# Reading a minibinder interface, one side chain at a time

Our target was a tetratricopeptide repeat-containing protein from Enterovibrio, or possibly one domain of it.

Target sequence: MIIITIRITVMRMDWKTYVTHGNRCFHNKHWVDAERHYGLALHAVEKEEPVIHQNGDILFAWLACHHNLATLFQSQSKHSEARFYLDTPLEILEKTLGNTPPDDPFFISLLRAYQTGLNALCLFEKAMNSTVASTATSQTQENVK

The binding site was a broad, mostly helical surface, and we began with a minibinder of 63 residues lying across it.

Starting sequence: PKDRPLTKEEQLEIFERLRAVRRALKTASGEEKEAVFAEMEAFNEAGSTPDGMSYEELKERYM

Here is the predicted structure of the unmutated complex.
Amino acid sequence: MIIITIRITVMRMDWKTYVTHGNRCFHNKHWVDAERHYGLALHAVEKEEPVIHQNGDILFAWLACHHNLATLFQSQSKHSEARFYLDTPLEILEKTLGNTPPDDPFFISLLRAYQTGLNALCLFEKAMNSTVASTATSQTQENVK
Amino acid sequence: PKDRPLTKEEQLEIFERLRAVRRALKTASGEEKEAVFAEMEAFNEAGSTPDGMSYEELKERYM
């Protein structure tokens, strides 16, 4: 009976293990497996409910899990999906900030997450805009010369 | 690394500025987006929050 009780103790894979496996798959260009592991990581951090429990470390892990998925889709030129994963956490953070008093100790953590996420979205949009600008510049030079 | 804690007034001002950047990013096109990118870059360089995490730091710690 004691052995059965010990074996029922669940070995939980935490979100860090899922991220590590996702990163391995991503670097090997195993896109479907990478997406699966990053999705499991995101699900794991969401179950911790970092906003409700005001957990700053899990809040940033939650943001990072979205960004891992965005990078995965961007690497596949799936730009709409990439933008979705960059934009979704910002929508949630902006709404949460609007409903959080600024003297709440957690406000600064939400604000830092919002700034971090917005910077990531700006870098993505800059890369999209830079690709168009680079093409236009090359065409212009070729036409003139 | 460590700056003084932000006041609640400073935190609200930072939130309003970041919201304005996000709104501008959603409505801007072409060259207008370049101004938005420049504003965000300047905002990040100024160290707008004492413990602000750059995208590079996020990648190192959580990704």

The binder's first helix ran along target L111, Y114 and L118. Its second faced target Q115, N119, C122 and K126, and its third reached a patch around target F60, A64 and H67. All the structures and outcomes here came from computation, and none from experiment.

Each candidate carried one change and was compared with the parent sequence, meaning the best design up to that point.

## 1. G47A

With G47A in the binder, the candidate was likely on par with the parent sequence. This glycine in the second helix had no lasting contact with the target, and alanine only grazed target Q115, while binder L58 lost touch with target H67. The added methyl group apparently found little to hold. We kept glycine.

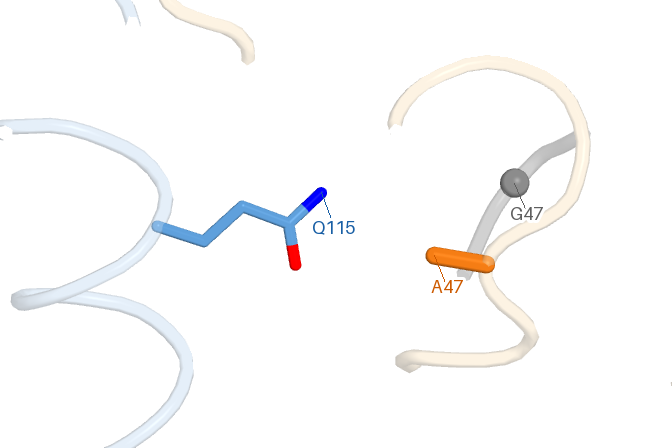
G47A near target Q115, with the old binder laid onto the new pose, the old side chain in gray, the new in orange and target residues in blue. Here and below, any dashes link polar atoms that lie close in one sampled model; the text counts only contacts that most of the models share.

## 2. M63Q

When M63Q was modeled, the complex was essentially unaffected. The binder's terminal methionine had rested against target A64, H67 and N68, with a backbone hydrogen bond to target N23. The more polar glutamine only brushed target V19, N23 and N68, and binder Y62 left target A64. The contacts did not explain why these losses cost so little. Methionine stayed.

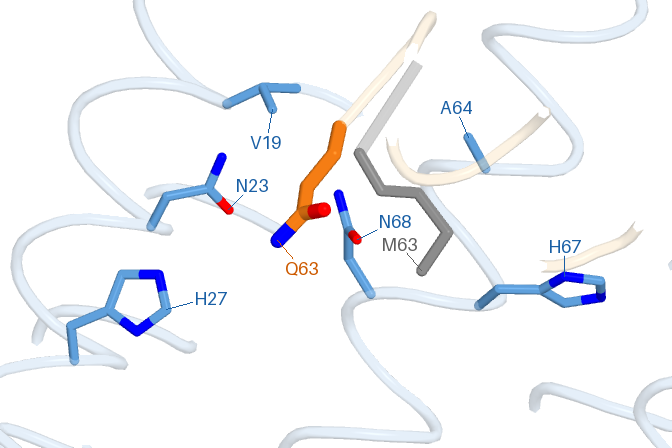
M63Q among target V19, N23, H27, A64, H67 and N68.

## 3. T49S

The likely effect of T49S was that binding got neither stronger nor weaker. In the loop after the second helix, threonine had skimmed target R112 and Q115. Serine, which has the hydroxyl without the methyl, hydrogen bonded to target Q115, while binder Y62 lost contact with target A64. A new hydrogen bond may gain little when it replaces one to water. We kept threonine.

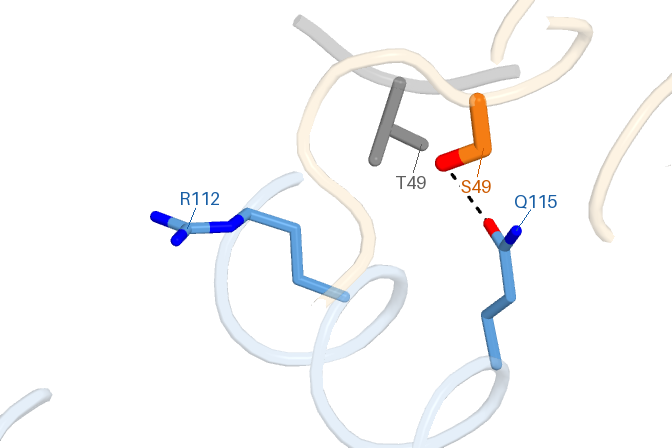
T49S beside target R112 and Q115.

## 4. D51Y

With D51Y, the binder was predicted to grip the target about the same. The loop aspartate had leaned against target R112. Tyrosine kept that contact, reached target I108 and added a backbone hydrogen bond to target R112. Perhaps the extra surface only made up for removing a negative charge near arginine. Aspartate remained.

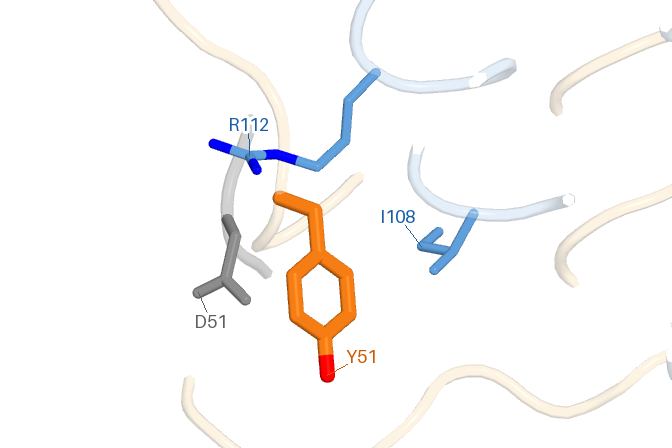
D51Y with target I108 and R112.

## 5. Y55D

Y55D was computed to be neutral for binding. In the third helix, the tyrosine had covered target H67, A120 and L123, whereas aspartate formed a salt bridge with target R112, which binder P50 now also touched. Binder R22 lost its salt bridge to target D87, binder M53 its backbone hydrogen bond to target T116, and binder L58 its contact with target A64. Gains and losses seemed to cancel, and we retained tyrosine.

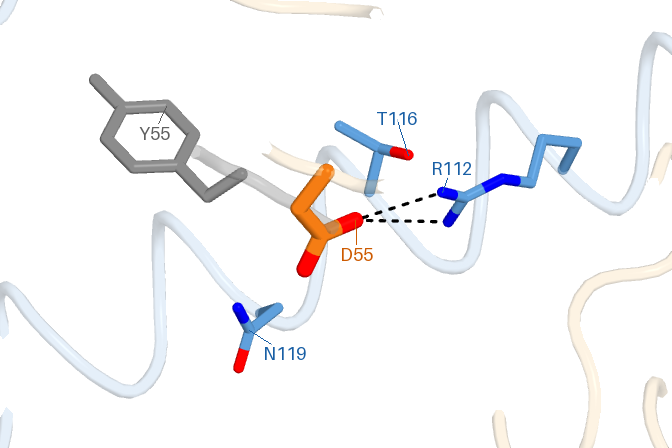
Y55D with target R112, T116 and N119, the old binder laid onto the new pose.

## 6. E34Q

Upon E34Q, the complex was expected to form as readily as before. Glutamate in the second helix had hydrogen bonded to target N129, and glutamine, similar in size but uncharged, made only a glancing contact there. That suggested that neither the bond nor the charge contributed much. The parent sequence stood.

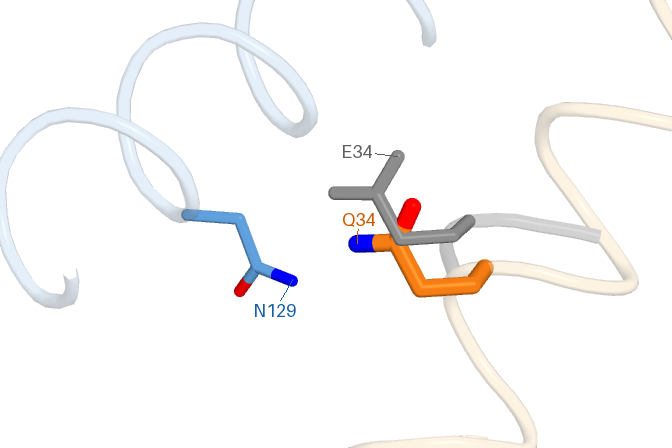
E34Q next to target N129.

## 7. L12V

L12V gave a binder that was likely level with the parent sequence. From the first helix, both leucine and the shorter valine reached P102 in a target loop, so either hydrophobic side chain seemed sufficient. Contacts from binder F43 to target Q115 and from binder Y55 to target H67 disappeared without evident cost. Leucine stayed.

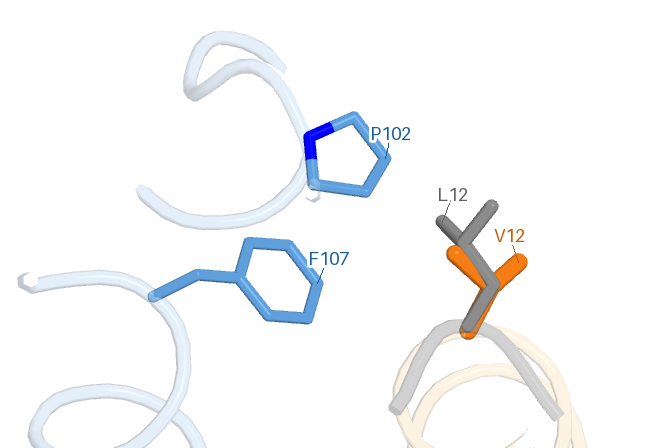
L12V near target P102 and F107.

## 8. G30N

When G30N was modeled, the complex was about as stable as before. Glycine, early in the second helix, had scarcely reached target N129. Asparagine settled against that residue and made a backbone hydrogen bond with it, while binder L58 slipped from target H67. Extra polar contact at this end of the site apparently bought little, and we kept glycine.

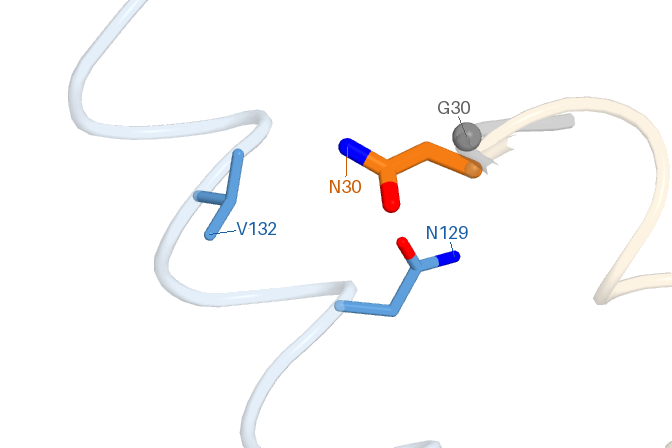
G30N with target N129 and V132.

## 9. E41Y

The likely effect of E41Y was no real shift in binding strength. Glutamate in the second helix had formed a salt bridge with target K126. Tyrosine found no consistent partner, and binder L58 again lost target H67. Surface salt bridges are often worth little because water solvates both charges well, which may have been the case here. The change was set aside.

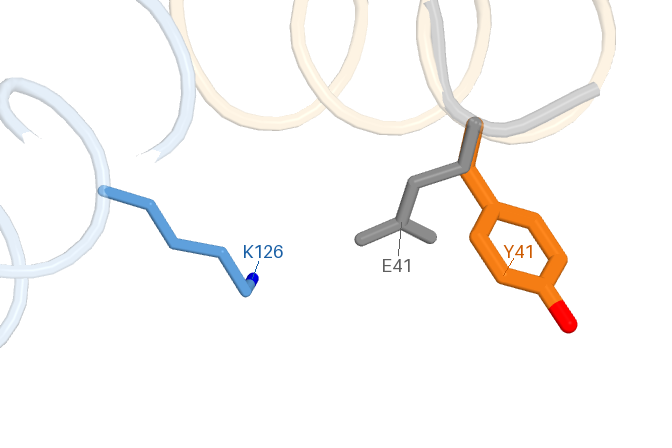
E41Y and target K126.

## 10. L58Y

With L58Y, the binder was predicted to grip the target better. Leucine in the third helix had sat against target L63, A64 and H67. Tyrosine kept these neighbors, extended to target F60 and T116, and hydrogen bonded to target H67 and the backbone of target A64. This patch mixed nonpolar surface with polar groups, and a ring tipped with a hydroxyl plausibly suited both.

The surroundings adjusted too. Binder Y55 traded target H67 for target T116 and N119, binder R22 lost its salt bridge to target D87, and binder M53 lost its backbone hydrogen bond to target T116. This candidate became the parent sequence.

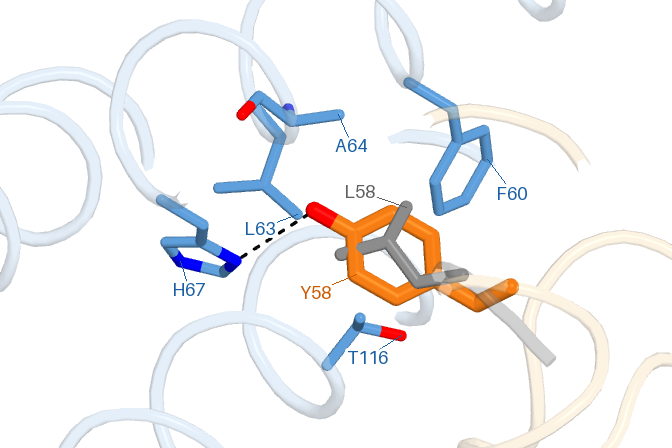
L58Y among target F60, L63, A64, H67 and T116.

## 11. R19K

R19K was predicted to be neutral for binding. Arginine in the first helix had lain against target E94 and Y114, forming a salt bridge with the glutamate. Lysine touched both but lacked the bridge, and binder K8 picked up target D103. A long, positive side chain seemed to serve either way. We kept arginine.

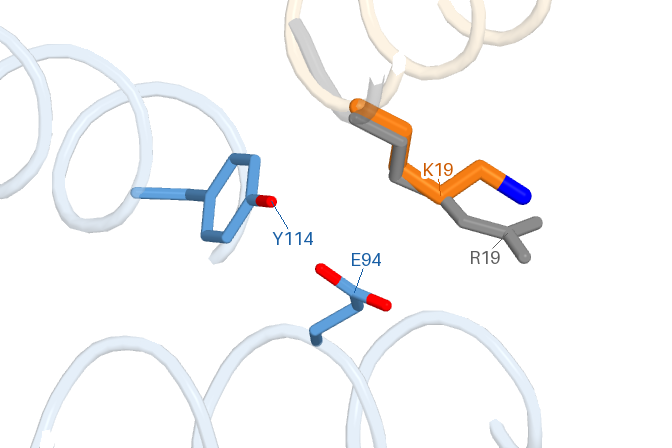
R19K beside target E94 and Y114.

## 12. N44D

Upon N44D, the modeled complex formed as readily as with the parent sequence. Asparagine in the second helix had hydrogen bonded to target Q115 and N119. Aspartate, whose charged side chain can accept hydrogen bonds but not donate them, met both only lightly. Those bonds apparently mattered less than their central location implied. Asparagine remained.

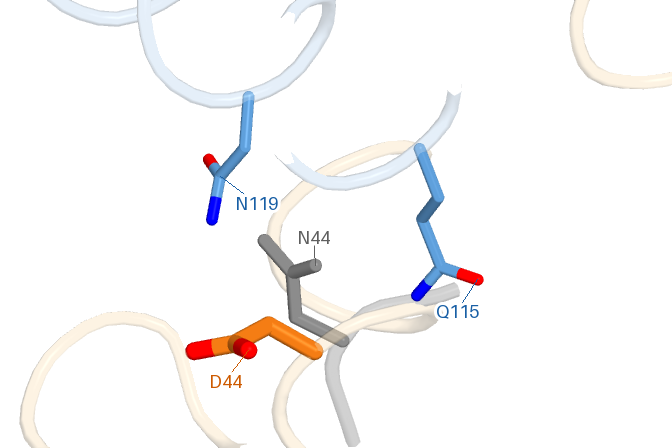
N44D with target Q115 and N119.

## 13. R61H

With R61H in the binder, the candidate likely matched the parent sequence. Arginine in the third helix had formed a salt bridge with target D57. Histidine, shorter and mostly uncharged, held no persistent contact, while binder K8 gained one with target D103. Here was another charge pair that looked dispensable. Arginine stayed.

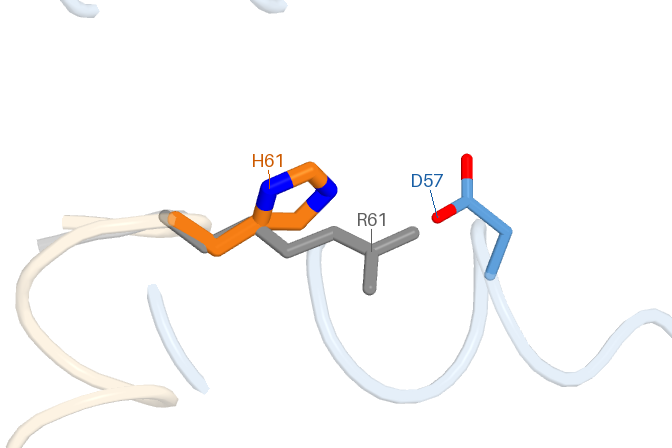
R61H and target D57.

## 14. S48A

When S48A was modeled, the complex was neither stabilized nor destabilized. This loop serine had hydrogen bonded to target Q115 in the starting design, but had no regular partner in the current parent sequence. Alanine just brushed target Q115, so removing the hydroxyl probably sacrificed little. We retained serine.

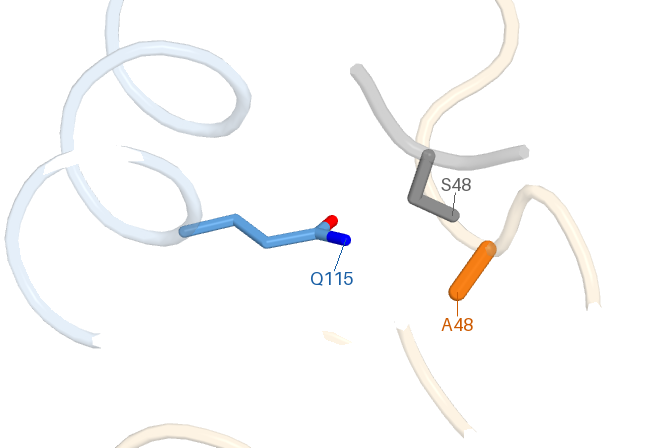
S48A near target Q115.

## 15. F15W

The likely effect of F15W was that binding grew neither stronger nor weaker. Phenylalanine in the first helix had nestled among target E94, L97, L111 and Y114, and tryptophan added target F107. Binder R19 no longer lay against target E94 and Y114, while binder R22 moved from target Y114 toward E94 and regained its salt bridge to target D87. The larger ring seemed mainly to redistribute contacts. Phenylalanine stayed.

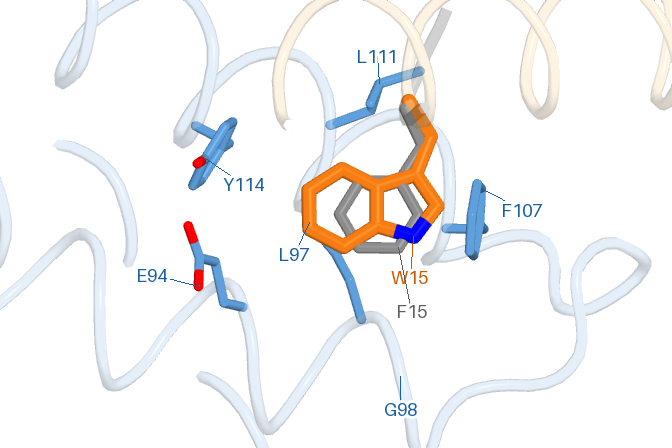
Binder F15W among target E94, L97, G98, F107, L111 and Y114.

## 16. F43I

With F43I, the binder was expected to hold the target more firmly. Both phenylalanine and isoleucine at this position in the second helix only grazed target Q115, so the direct contacts did not explain the result.

Farther along, target R112 gained a backbone hydrogen bond with binder G47 and a hydrogen bond with binder T49. Binder K8 shifted from target P102 to D103, and binder R19 lost target Y114. Possibly the smaller side chain let the end of the helix and its loop settle closer to the target. We carried F43I forward alongside L58Y.

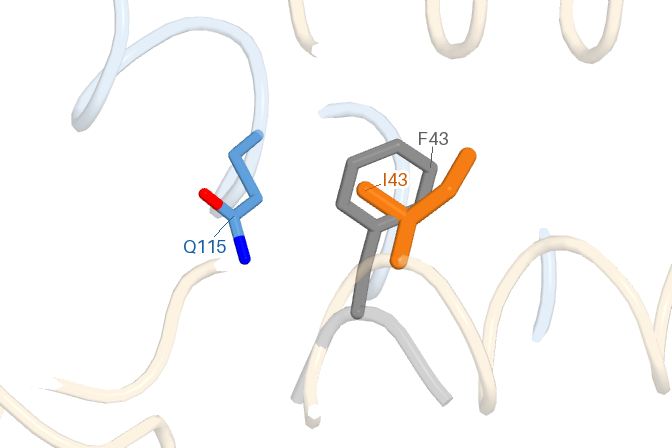
F43I beside target Q115.

## 17. E34Y

E34Y was computed to be neutral for binding. In the second helix, glutamate's hydrogen bond to target N129 gave way to faint contacts between tyrosine and target N129 and S130. Binder K33 came to touch target N129, and binder D51 formed a salt bridge with target R112. Together with the glutamine candidate, this suggested a tolerant position. We kept glutamate.

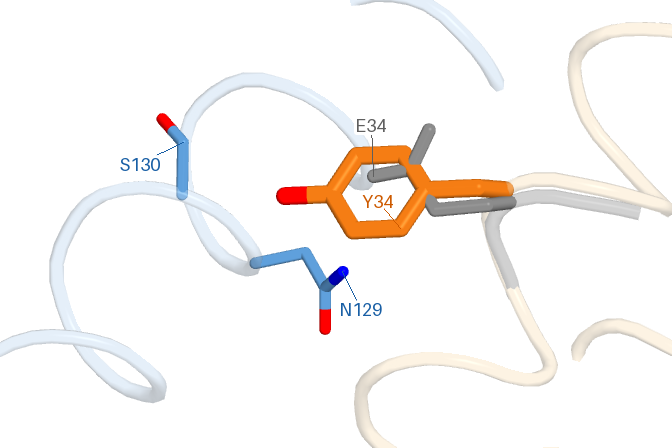
E34Y near target N129 and S130.

## 18. Y62P

Upon Y62P, the complex was predicted to form far less readily. Tyrosine in the third helix had lain against target D57, F60 and A61 and hydrogen bonded to the aspartate. Proline touched target N68 instead, and binder Y55 lost target T116, A120 and L123.

Proline lacks both the aromatic ring and the backbone NH that a helix uses for hydrogen bonding, so it may have unseated this whole segment. This candidate could not separate the missing ring from the disturbed backbone. Tyrosine stayed.

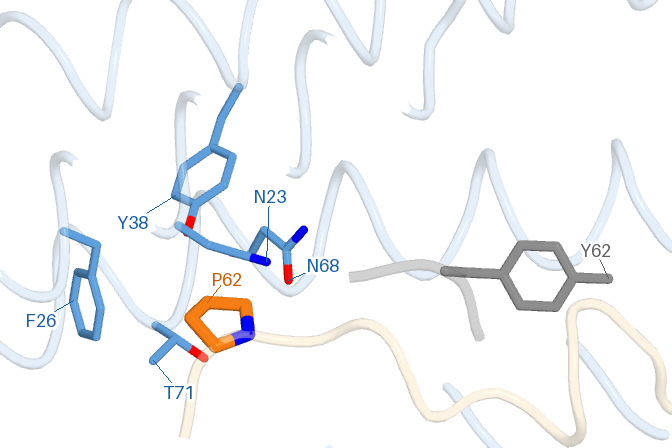
Y62P with target N23, F26, Y38, N68 and T71, the old binder laid onto the new pose.

## What this target wants from a binder

The best design overall was L58Y/F43I. It was predicted to bind far better than the starting design, and its interface was modeled with confidence.

Final sequence: PKDRPLTKEEQLEIFERLRAVRRALKTASGEEKEAVFAEMEAINEAGSTPDGMSYEEYKERYM

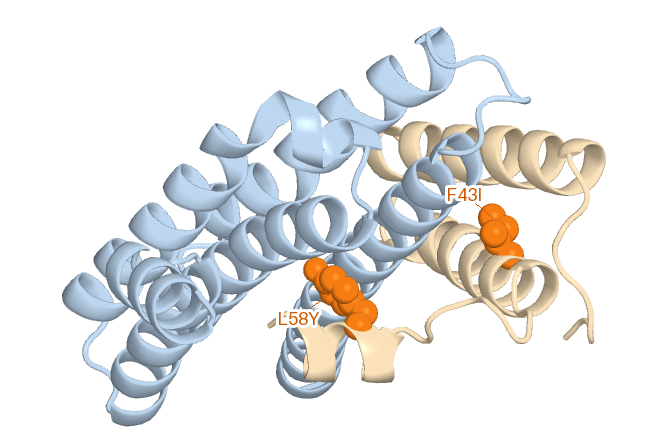
The whole final complex, with the target in pale blue, the binder in pale orange and the side chains that differ from the start as orange spheres.

So what should we take away? The predictions favored a broad, largely hydrophobic face. Binder F15, L18, V21 and L25 followed target L111, Y114, L118 and L121, while binder F37 and M40 flanked target C122. Of these binder positions only 15 was varied, and it accepted either phenylalanine or tryptophan, so the roles of the others were inferred from structure alone.

In the third helix, the predictions favored tyrosine at binder position 58, offering both a ring and hydrogen bonds to the patch around target F60, A64 and H67. At binder position 43 they favored isoleucine over phenylalanine, perhaps through an indirect effect on contacts with target R112.

They were largely indifferent to the individual polar contacts of binder positions 19, 34, 41, 44 and 61, although these were never changed together, and they gave no reward for extra bulk at positions 30, 47 or 51. Even binder Y55 could give way to aspartate in the starting design. The change to avoid was proline in place of binder Y62: the predictions favored an intact third helix, with tyrosines at 58 and 62 lying against the surface around target F60.